Engineer: The target is kinesin light chain from Nostocales, possibly a single domain of it: MREIIAQLTQLNLQVVELAGKGNLQQAIIVAQQAVNIRINQQLTEHPAYCDSLNNLAELYRMQGHYLLAQPLQHLRLL

The starting nanobody, numbered sequentially like the target, is: DVQLQASGGGSVQAGGSLRLSCVASQNIASFGLMGWYRQVPGSQRERVALILPGLINIAGSVEGRFTISRDNAKNSIYLQMNNLKPEDSAVYYCRAVRSSSYWGQGTQVTVSS

This is the structural model for those sequences.
């Protein structure tokens, strides 16, 4: 559990760094990895899961991919 | 109110294939997550495959054998199941999620050796 949380924290930091440099394509890949890890670890009931979805949705919006972003912001718990 | 209708289950021999379909009563573009779960009597429902915008998640036990797809025009998702094994026998449920979670009634898959 704590090792997985540390991994997710590292991935979130990478998303912020990549997005700040304007590398949105790589930021999306890293954000997708974070979402996938949370799903596999059944952390979808954890409050932090919404943060992973919000990151991915924001990255899609920054690319102008609004149809991909919109359904993600409607998710609450899995 | 969202209704999900699952179909395509049946009996096949090991090594065979089946394609499950799930049709929604509303436009599926609004759901951030759709997917398939399965359950055998006495066990918890198990994730099989999920589809999200830009992301597909496949459970390790079926990776390489099952694929999931989404067709917004038909308001449907599909589960293609190849190289079926007896341990894949279960009731398969489709799920759609936005602010709430919605479940289909399930379709039985039976794989005989």
């Amino acid at each position: 559990m704590r090792e997985i949380i540390a991994q997710l924290t590292q991935l979130n930091l990478q998303v912020v760094e990549l997005a700040g440099k304007g590398n949105l394509q790589q930021a999306i890949i890293v954000a997708q990895q974070a979402v996938n890890i949370r799903i596999n670890q059944q952390l979808t009931e954890h409050p932090a899961y919404c943060d992973s979805l919000n990151n991915l949705a924001e990255l899609y919006r920054m690319q102008g991919h609004y149809l991909l972003a919109q359904p993600l912001q409607h998710l609450r718990l899995l | 109110d969202v209704q999900l209708q699952a179909s395509g289950g049946g009996s096949v021999q090991a090594g065979g294939s089946l394609r499950l379909s799930c049709v929604a009563s509303q436009n599926i573009a609004s759901f951030g997550l759709m997917g398939w779960y399965r359950q055998v009597p006495g066990s918890q429902r198990e994730r099989v495959a999920l589809i999200l915008p830009g992301l597909i998640n496949i459970a390790g036990s079926v990776e390489g054998r099952f694929t999931i797809s989404r067709d917004n025009a038909k308001n449907s998702i599909y589960l293609q199941m190849n190289n079926l094994k007896p341990e894949d026998s279960a009731v398969y449920y489709c799920r759609a999620v936005r602010s709430s979670s919605y479940w289909g009634q399930g379709t039985q898959v039976t794989v005989s050796s």

All structures and binding changes here are computed, not measured.

Would Pro53→Asn/Asn57→Ser improve our starting nanobody? In CDR2, Pro53 packs against target Leu68, Pro71 and Leu72, and its backbone hydrogen-bonds to Tyr60. Asn57 hydrogen-bonds to target Asn36 and Asn40 and touches Ile39.

Analyst: No, the prediction is a large setback, with no reliable pose. Asparagine probably suits the hydrophobic patch poorly, and serine may be too short to reach both partners. The starting design remains the template.

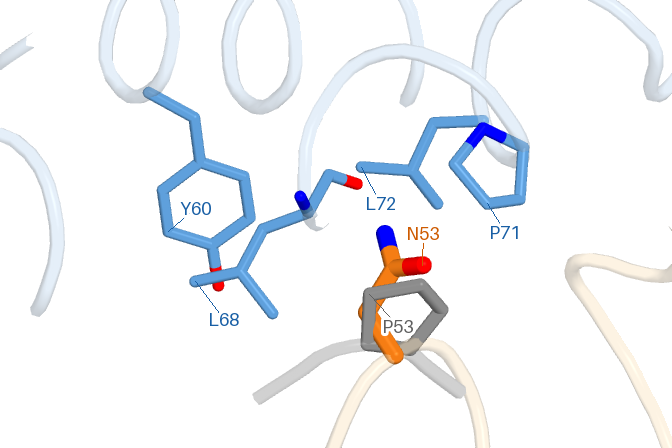
Pro53→Asn overlaid on the template's pose near target Tyr60, Leu68, Pro71 and Leu72, with the old side chain gray, the new orange and target residues blue. In every panel, a dashed line is a polar contact in that particular model; some don't hold up in repeat predictions, and the text doesn't count them.

Engineer: Which way does binding move with Phe31→Tyr/Arg98→Lys/Ser99→Phe? CDR1's Phe31 grazes target Pro71. In CDR3, Arg98 brushes target His74 and Leu75, and Ser99 shares a backbone hydrogen bond with His74.

Analyst: Downward, in the model, and the pose becomes uncertain. A phenyl ring at 99 might disturb that backbone pairing, but this variant alone cannot separate the mutations.

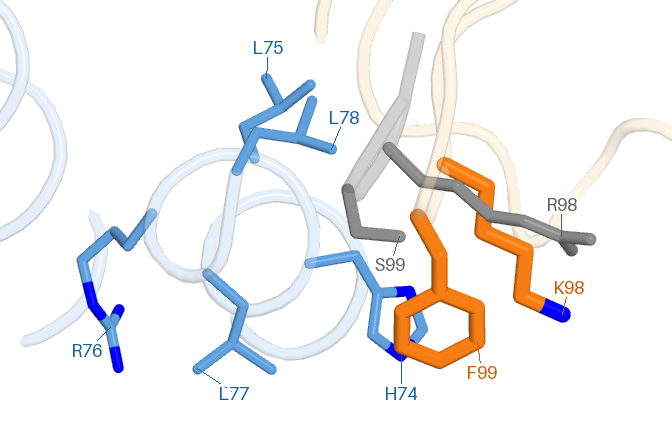
Ser99→Phe and Arg98→Lys beside target His74 through Leu78.

Engineer: What is expected of Ser30→Arg/Leu52→Arg? CDR1's Ser30 skims target Pro71, while CDR2's Leu52 lightly touches target Val35, Ile39, Leu53, Leu72 and Leu75.

Analyst: Binding is likely much impaired, with no dependable placement. Leu52 faces a wholly hydrophobic set of residues, where burying a charge would plausibly be costly.

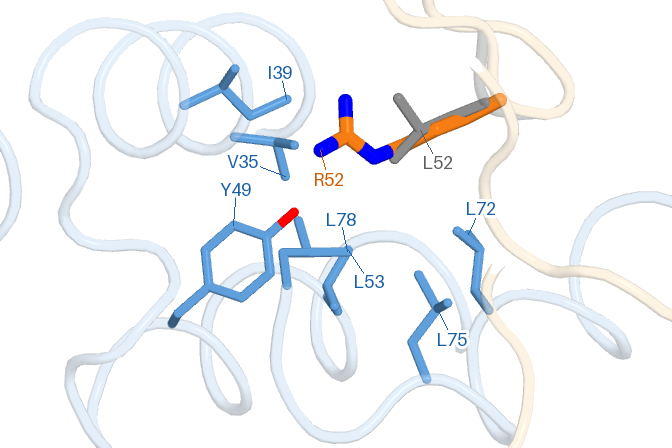
Leu52→Arg on the template's pose, among target Val35, Ile39, Leu53, Leu72 and Leu75.

Engineer: Leu52→Trp/Arg98→Leu replaces two of those same lightly touching residues. Is it true that it would impair recognition?

Analyst: True, recognition is predicted to suffer badly, and no convincing complex forms. Tryptophan is hydrophobic but may be too large for this hollow, though Leu98 could contribute.

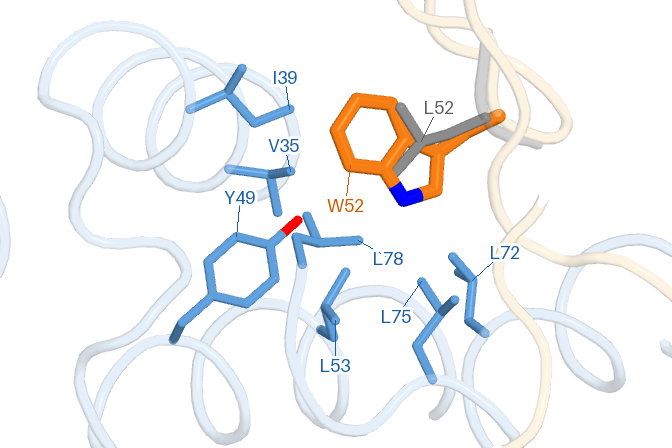
Leu52→Trp on the template's pose, among target Val35, Ile39, Leu53, Leu72 and Leu75.

Engineer: CDR1's Ala29 only just reaches target Pro71. Where does Ala29→Leu land relative to the template?

Analyst: On par, as modelled. Leucine hardly reaches Pro71 either, so its extra bulk seems to go unused. Nanobody Leu52 now rests against target Ile39, but the template stays.

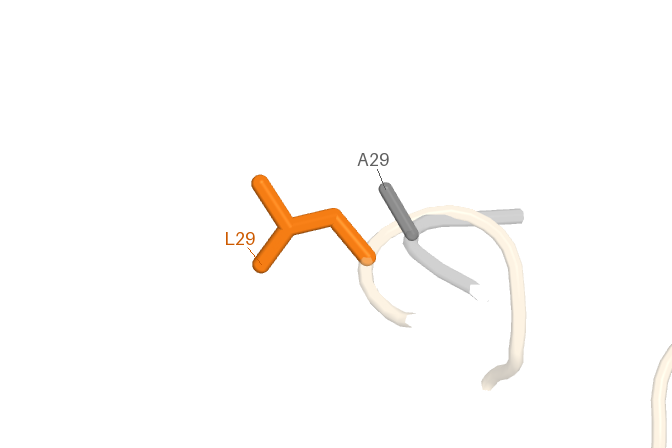
Ala29→Leu, with no target residue close enough to draw.

Engineer: Would Phe31→Tyr/Arg98→Lys be an improvement, replacing those glancing contacts with target Pro71, His74 and Leu75 while keeping Ser99?

Analyst: Yes, a predicted improvement, and it becomes the template. The contacts don't explain it: both new residues stay marginal, and nanobody Val97 loses target Leu78. The comparison does implicate Phe99 in the earlier setback.

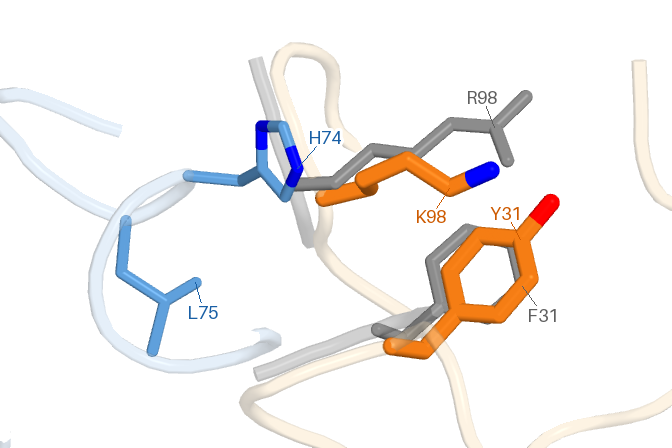
Arg98→Lys and Phe31→Tyr, with target His74 and Leu75.

Engineer: Which direction does Pro53→Trp/Leu55→Gln take binding? Pro53 occupies the patch by target Tyr60 and Leu68, and CDR2's Leu55 lies against target Gln32 and Val35.

Analyst: Steeply downward in the prediction, without a trustworthy pose. Both variants lacking Pro53 fare poorly, suggesting its compact, rigid ring matters, although each carries a second mutation. Here, glutamine also sacrifices hydrophobic character.

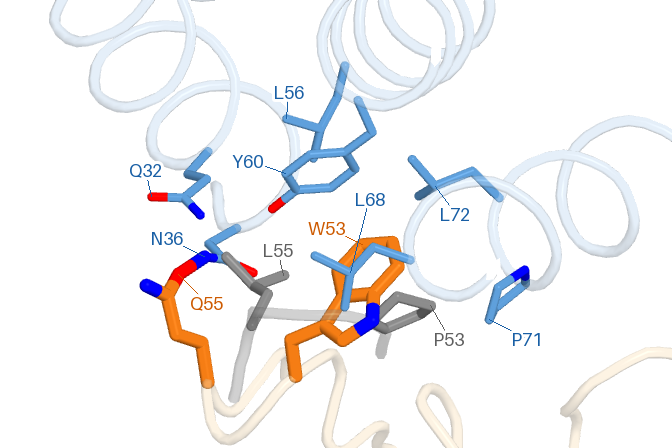
Pro53→Trp and Leu55→Gln near target Gln32, Tyr60, Leu68 and Leu72.

Engineer: Give me the outlook for Gly32→Ile/Asn57→Phe/Val97→Phe. CDR1's Gly32 skirts target Pro71 and Leu75, Asn57 bonds to target Asn36 and Asn40, and CDR3's Val97 packs against target Leu75.

Analyst: Likely far weaker than the template, with the pose unresolved. Phenylalanine cannot make Asn57's side-chain hydrogen bonds, and the other two mutations may add crowding.

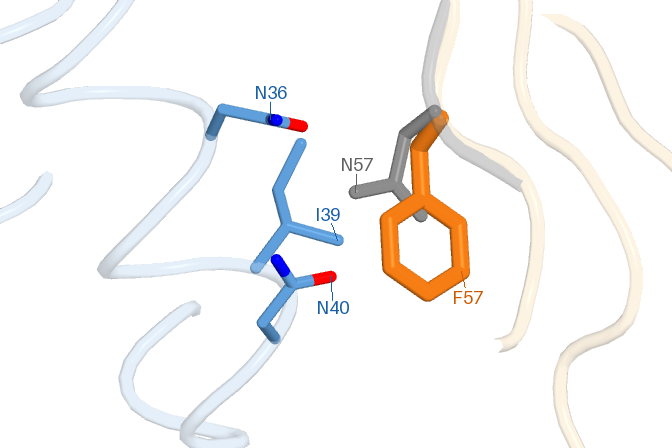
Asn57→Phe on the template's pose, facing target Asn36, Ile39 and Asn40.

Engineer: Suppose I say Leu55→Ile, at the contact with target Gln32 and Val35, would impair recognition. True?

Analyst: Not true; recognition is expected to improve, and this becomes the template. Isoleucine touches the same two residues. Its branching nearer the backbone may fit the helix surface better or steady the loop.

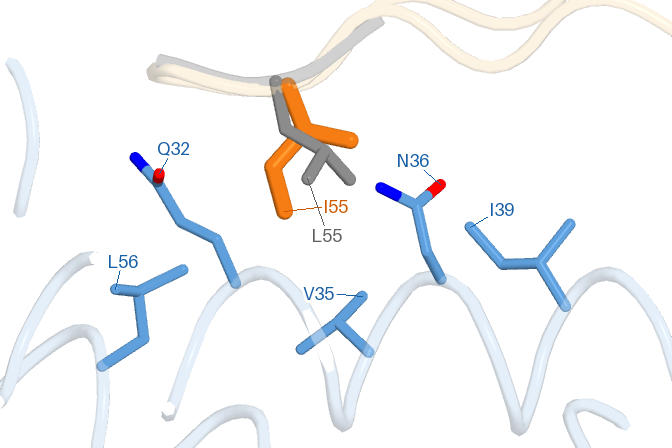
Leu55→Ile beside target Gln32, Val35 and Asn36.

Engineer: CDR2's Leu50 leans on target Ile39. Where does Leu50→Lys land?

Analyst: Far below the template in the model, which finds no secure pose. Lysine probably brings a charge to a spot that needs a nonpolar partner for Ile39.

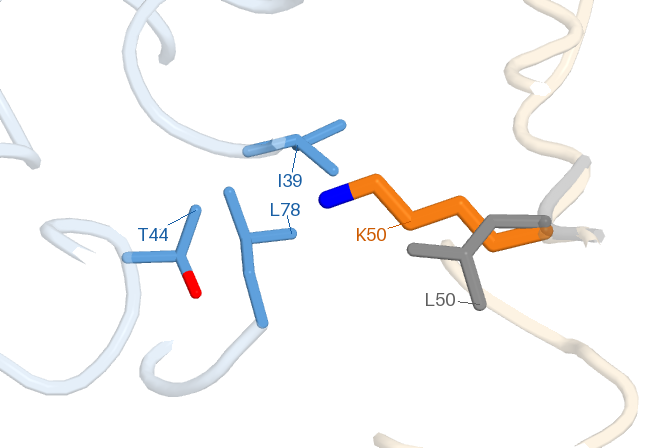
Leu50→Lys on the template's pose, near target Ile39, Thr44 and Leu78.

Engineer: CDR2's Gly54 hydrogen-bonds through its backbone to target Gln32. Would swapping to Gly54→Val help?

Analyst: No, it is a major predicted setback, leaving the binding mode uncertain. The turn may need a backbone shape that favors glycine, or lack room for a side chain.

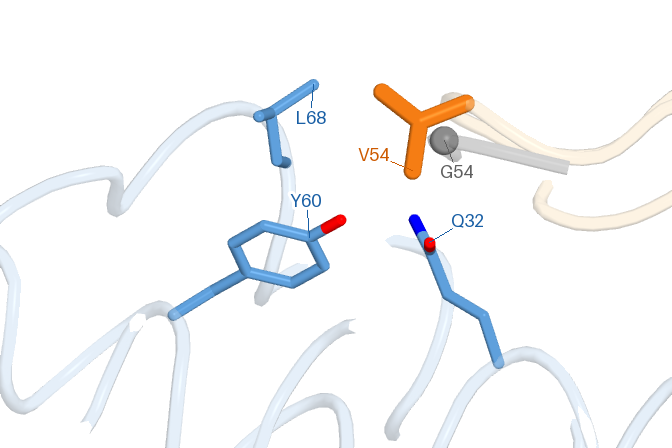
Gly54→Val near target Gln32, Tyr60 and Leu68.

Engineer: How does binding move with Leu33→Glu/Lys98→Arg/Ser99→Arg? CDR1's Leu33 packs against target Leu75 and Leu78. In this template, Lys98 pairs backbones with target Arg76, and Ser99 just brushes His74 and Arg76.

Analyst: Upward, by prediction, so all three carry forward. Glu33 keeps the Leu75 contact and adds a hydrogen bond to target Tyr49. Arg98 retains the backbone pairing, while Arg99 sits near the like charge of target Arg76. The new bond plausibly explains the gain, though it isn't isolated.

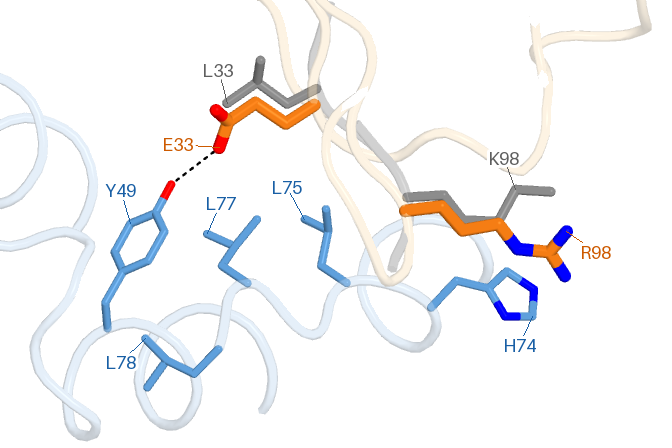
Leu33→Glu and Lys98→Arg with target Tyr49, His74, Leu75 and Leu78.

Engineer: What should we expect from Gly32→Ala/Leu50→Ile? Gly32 lightly touches target Pro71, Leu72 and Leu75, and Leu50 rests on target Ile39.

Analyst: Likely comparable binding, so the template stands. Ala32 packs against all three, and nanobody Leu52 gains target Leu53. However, Ile50 hardly reaches Ile39, Glu33 loses target Leu75, and Pro53 loses target Pro71. Gains and losses may cancel.

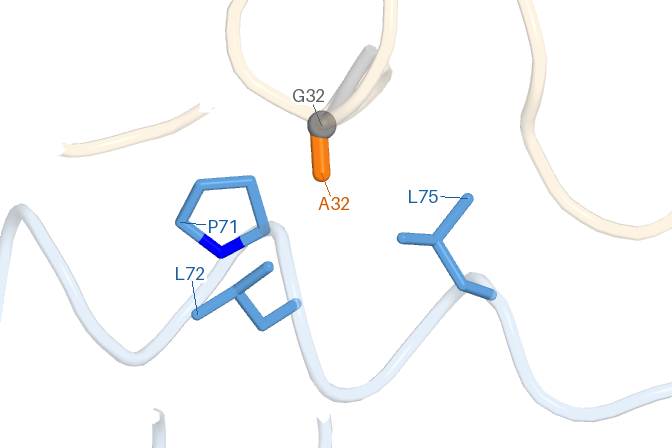
Gly32→Ala against target Pro71, Leu72 and Leu75.

Engineer: Is it true that Gly54→Arg, at the backbone bond to target Gln32, would impair recognition?

Analyst: True, the computed loss is severe, with no credible docking. A long, charged residue fares like the short, nonpolar valine, which points to a need for glycine itself.

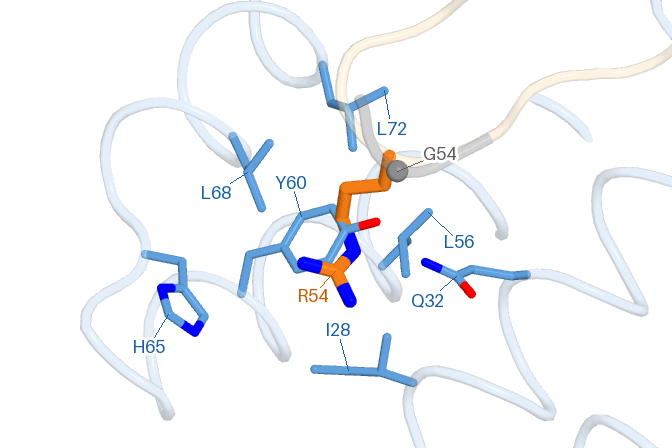
Gly54→Arg on the template's pose, near target Gln32, Tyr60, His65 and Leu68.

Engineer: Where does Gly32→Tyr land, given glycine's faint contact with target Pro71, Leu72 and Leu75?

Analyst: Level with the template, in the prediction, and it isn't kept. Tyrosine packs against those three plus target Leu53, and Arg99 reaches target Leu78, but Glu33 and Val97 both lose target Leu75. Position 32 seems to accept bulk at its neighbors' expense.

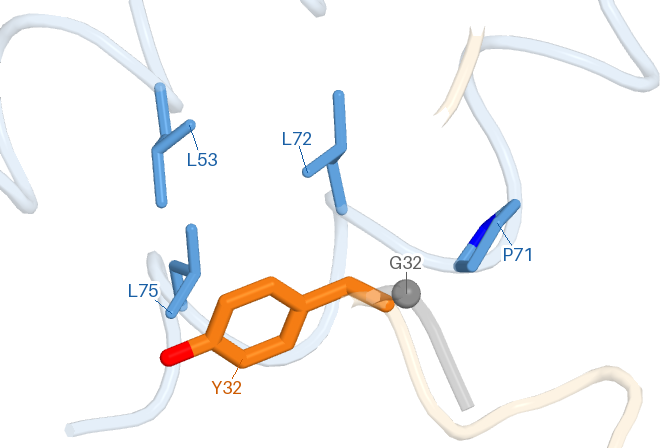
Gly32→Tyr among target Leu53, Pro71, Leu72 and Leu75.

Engineer: Ser30 grazes target Pro71 and His74. Would Ser30→Glu improve the template?

Analyst: No, it is modelled as a lateral change, so serine stays. Glutamate makes the same faint contacts, probably leaving its charge in solvent.

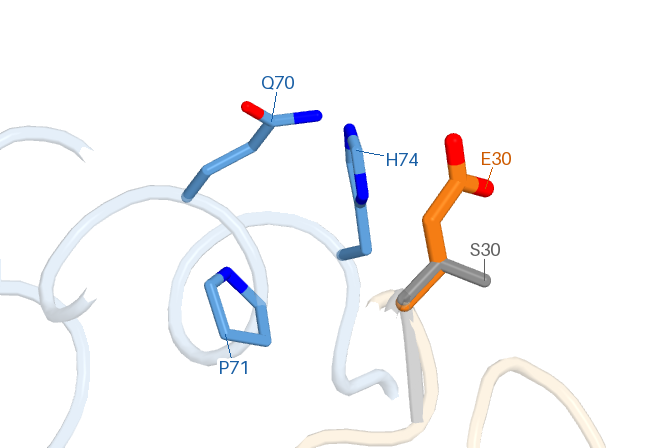
Ser30→Glu near target Gln70, Pro71 and His74.

Engineer: Which way does Tyr31→Phe/Arg98→Gly/Arg99→Ser move binding? Tyr31 skims target Pro71, Arg98 pairs with target Arg76's backbone, and Arg99 lies near that residue's charge.

Analyst: Nowhere; predicted binding stays flat, and the template is unchanged. Phe31 still skims Pro71, while Gly98 and Ser99 only brush the area of target His74. The backbone bond goes, as does Pro53's contact with Pro71, but so does the repulsion, perhaps compensating. That both arginines can go supports Glu33 as the source of the earlier gain.

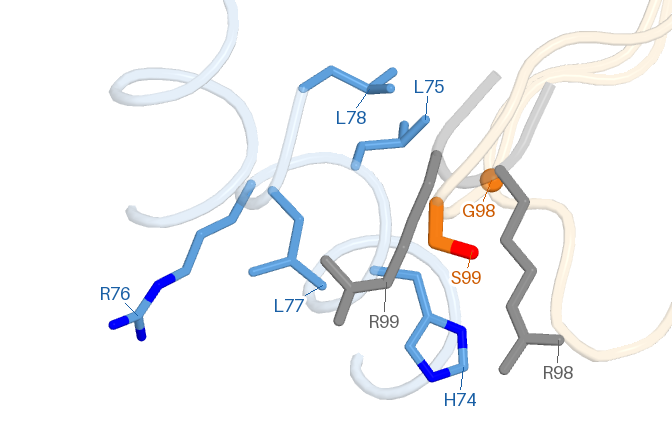
Arg98→Gly and Arg99→Ser beside target His74 through Leu78.

Engineer: What is the expectation for Glu33→Leu/Ile56→Pro/Val97→Ile? Glu33 bonds to target Tyr49 and touches Leu75, CDR2's Ile56 grazes target Asn36, and Val97 packs against target Leu75 and Leu77.

Analyst: Likely greatly impaired, with no well-defined pose. Leucine gives up the Tyr49 bond, but earlier templates dock with Leu33, so that is probably not the whole cause. Proline may distort CDR2 between Ile55 and Asn57, or Ile97 may crowd the interface.

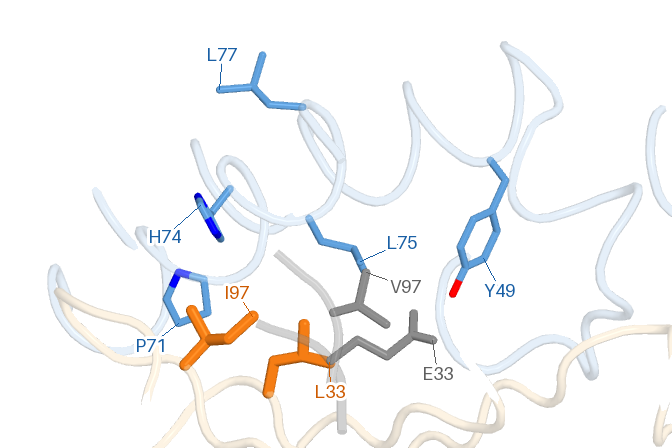
Glu33→Leu and Val97→Ile near target Tyr49, Leu75 and Leu77.

Engineer: Which design comes out best overall?

Analyst: The one carrying Phe31→Tyr/Leu33→Glu/Leu55→Ile/Ser99→Arg, with position 98 back at arginine. It is predicted to bind far better than the start, with a confident interface: DVQLQASGGGSVQAGGSLRLSCVASQNIASYGEMGWYRQVPGSQRERVALILPGIINIAGSVEGRFTISRDNAKNSIYLQMNNLKPEDSAVYYCRAVRRSSYWGQGTQVTVSS

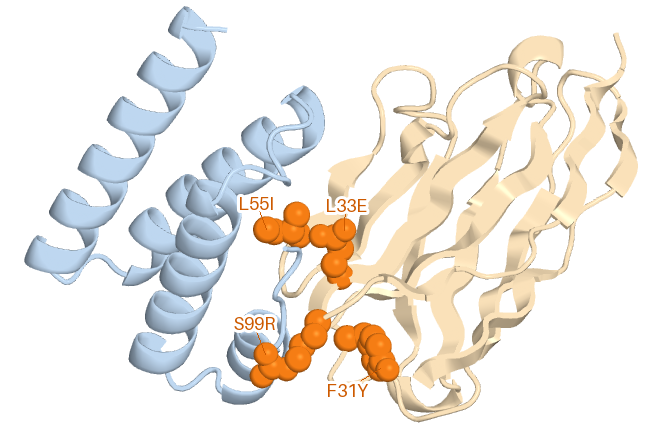
The whole final complex, with the target pale blue, the nanobody pale orange and side chains that differ from the start as orange spheres.

Engineer: What does this target want from a binder?

Analyst: The predictions favor a closely fitting CDR2 against the target's helices. That means a medium-sized nonpolar residue at 50 alongside framework Arg47 on target Ile39, Pro53 on target Leu68, Pro71 and Leu72, and glycine at 54. They prefer Ile55 against target Gln32 and Val35, and retain Asn57 to bond with target Asn36 and Asn40.

Beyond CDR2, they favor Glu33 reaching target Tyr49 and retain Val97 against target Leu75 and Leu77. Nanobody positions 29 to 32 and 98 appear more tolerant, though extra packing at 32 brings no predicted gain.

They argue against lysine at 50, side chains at 54 and phenylalanine at 99. Less certainly, because other mutations accompany them, they disfavor charge or great bulk at 52, proline at 56, and replacing Pro53 or Asn57.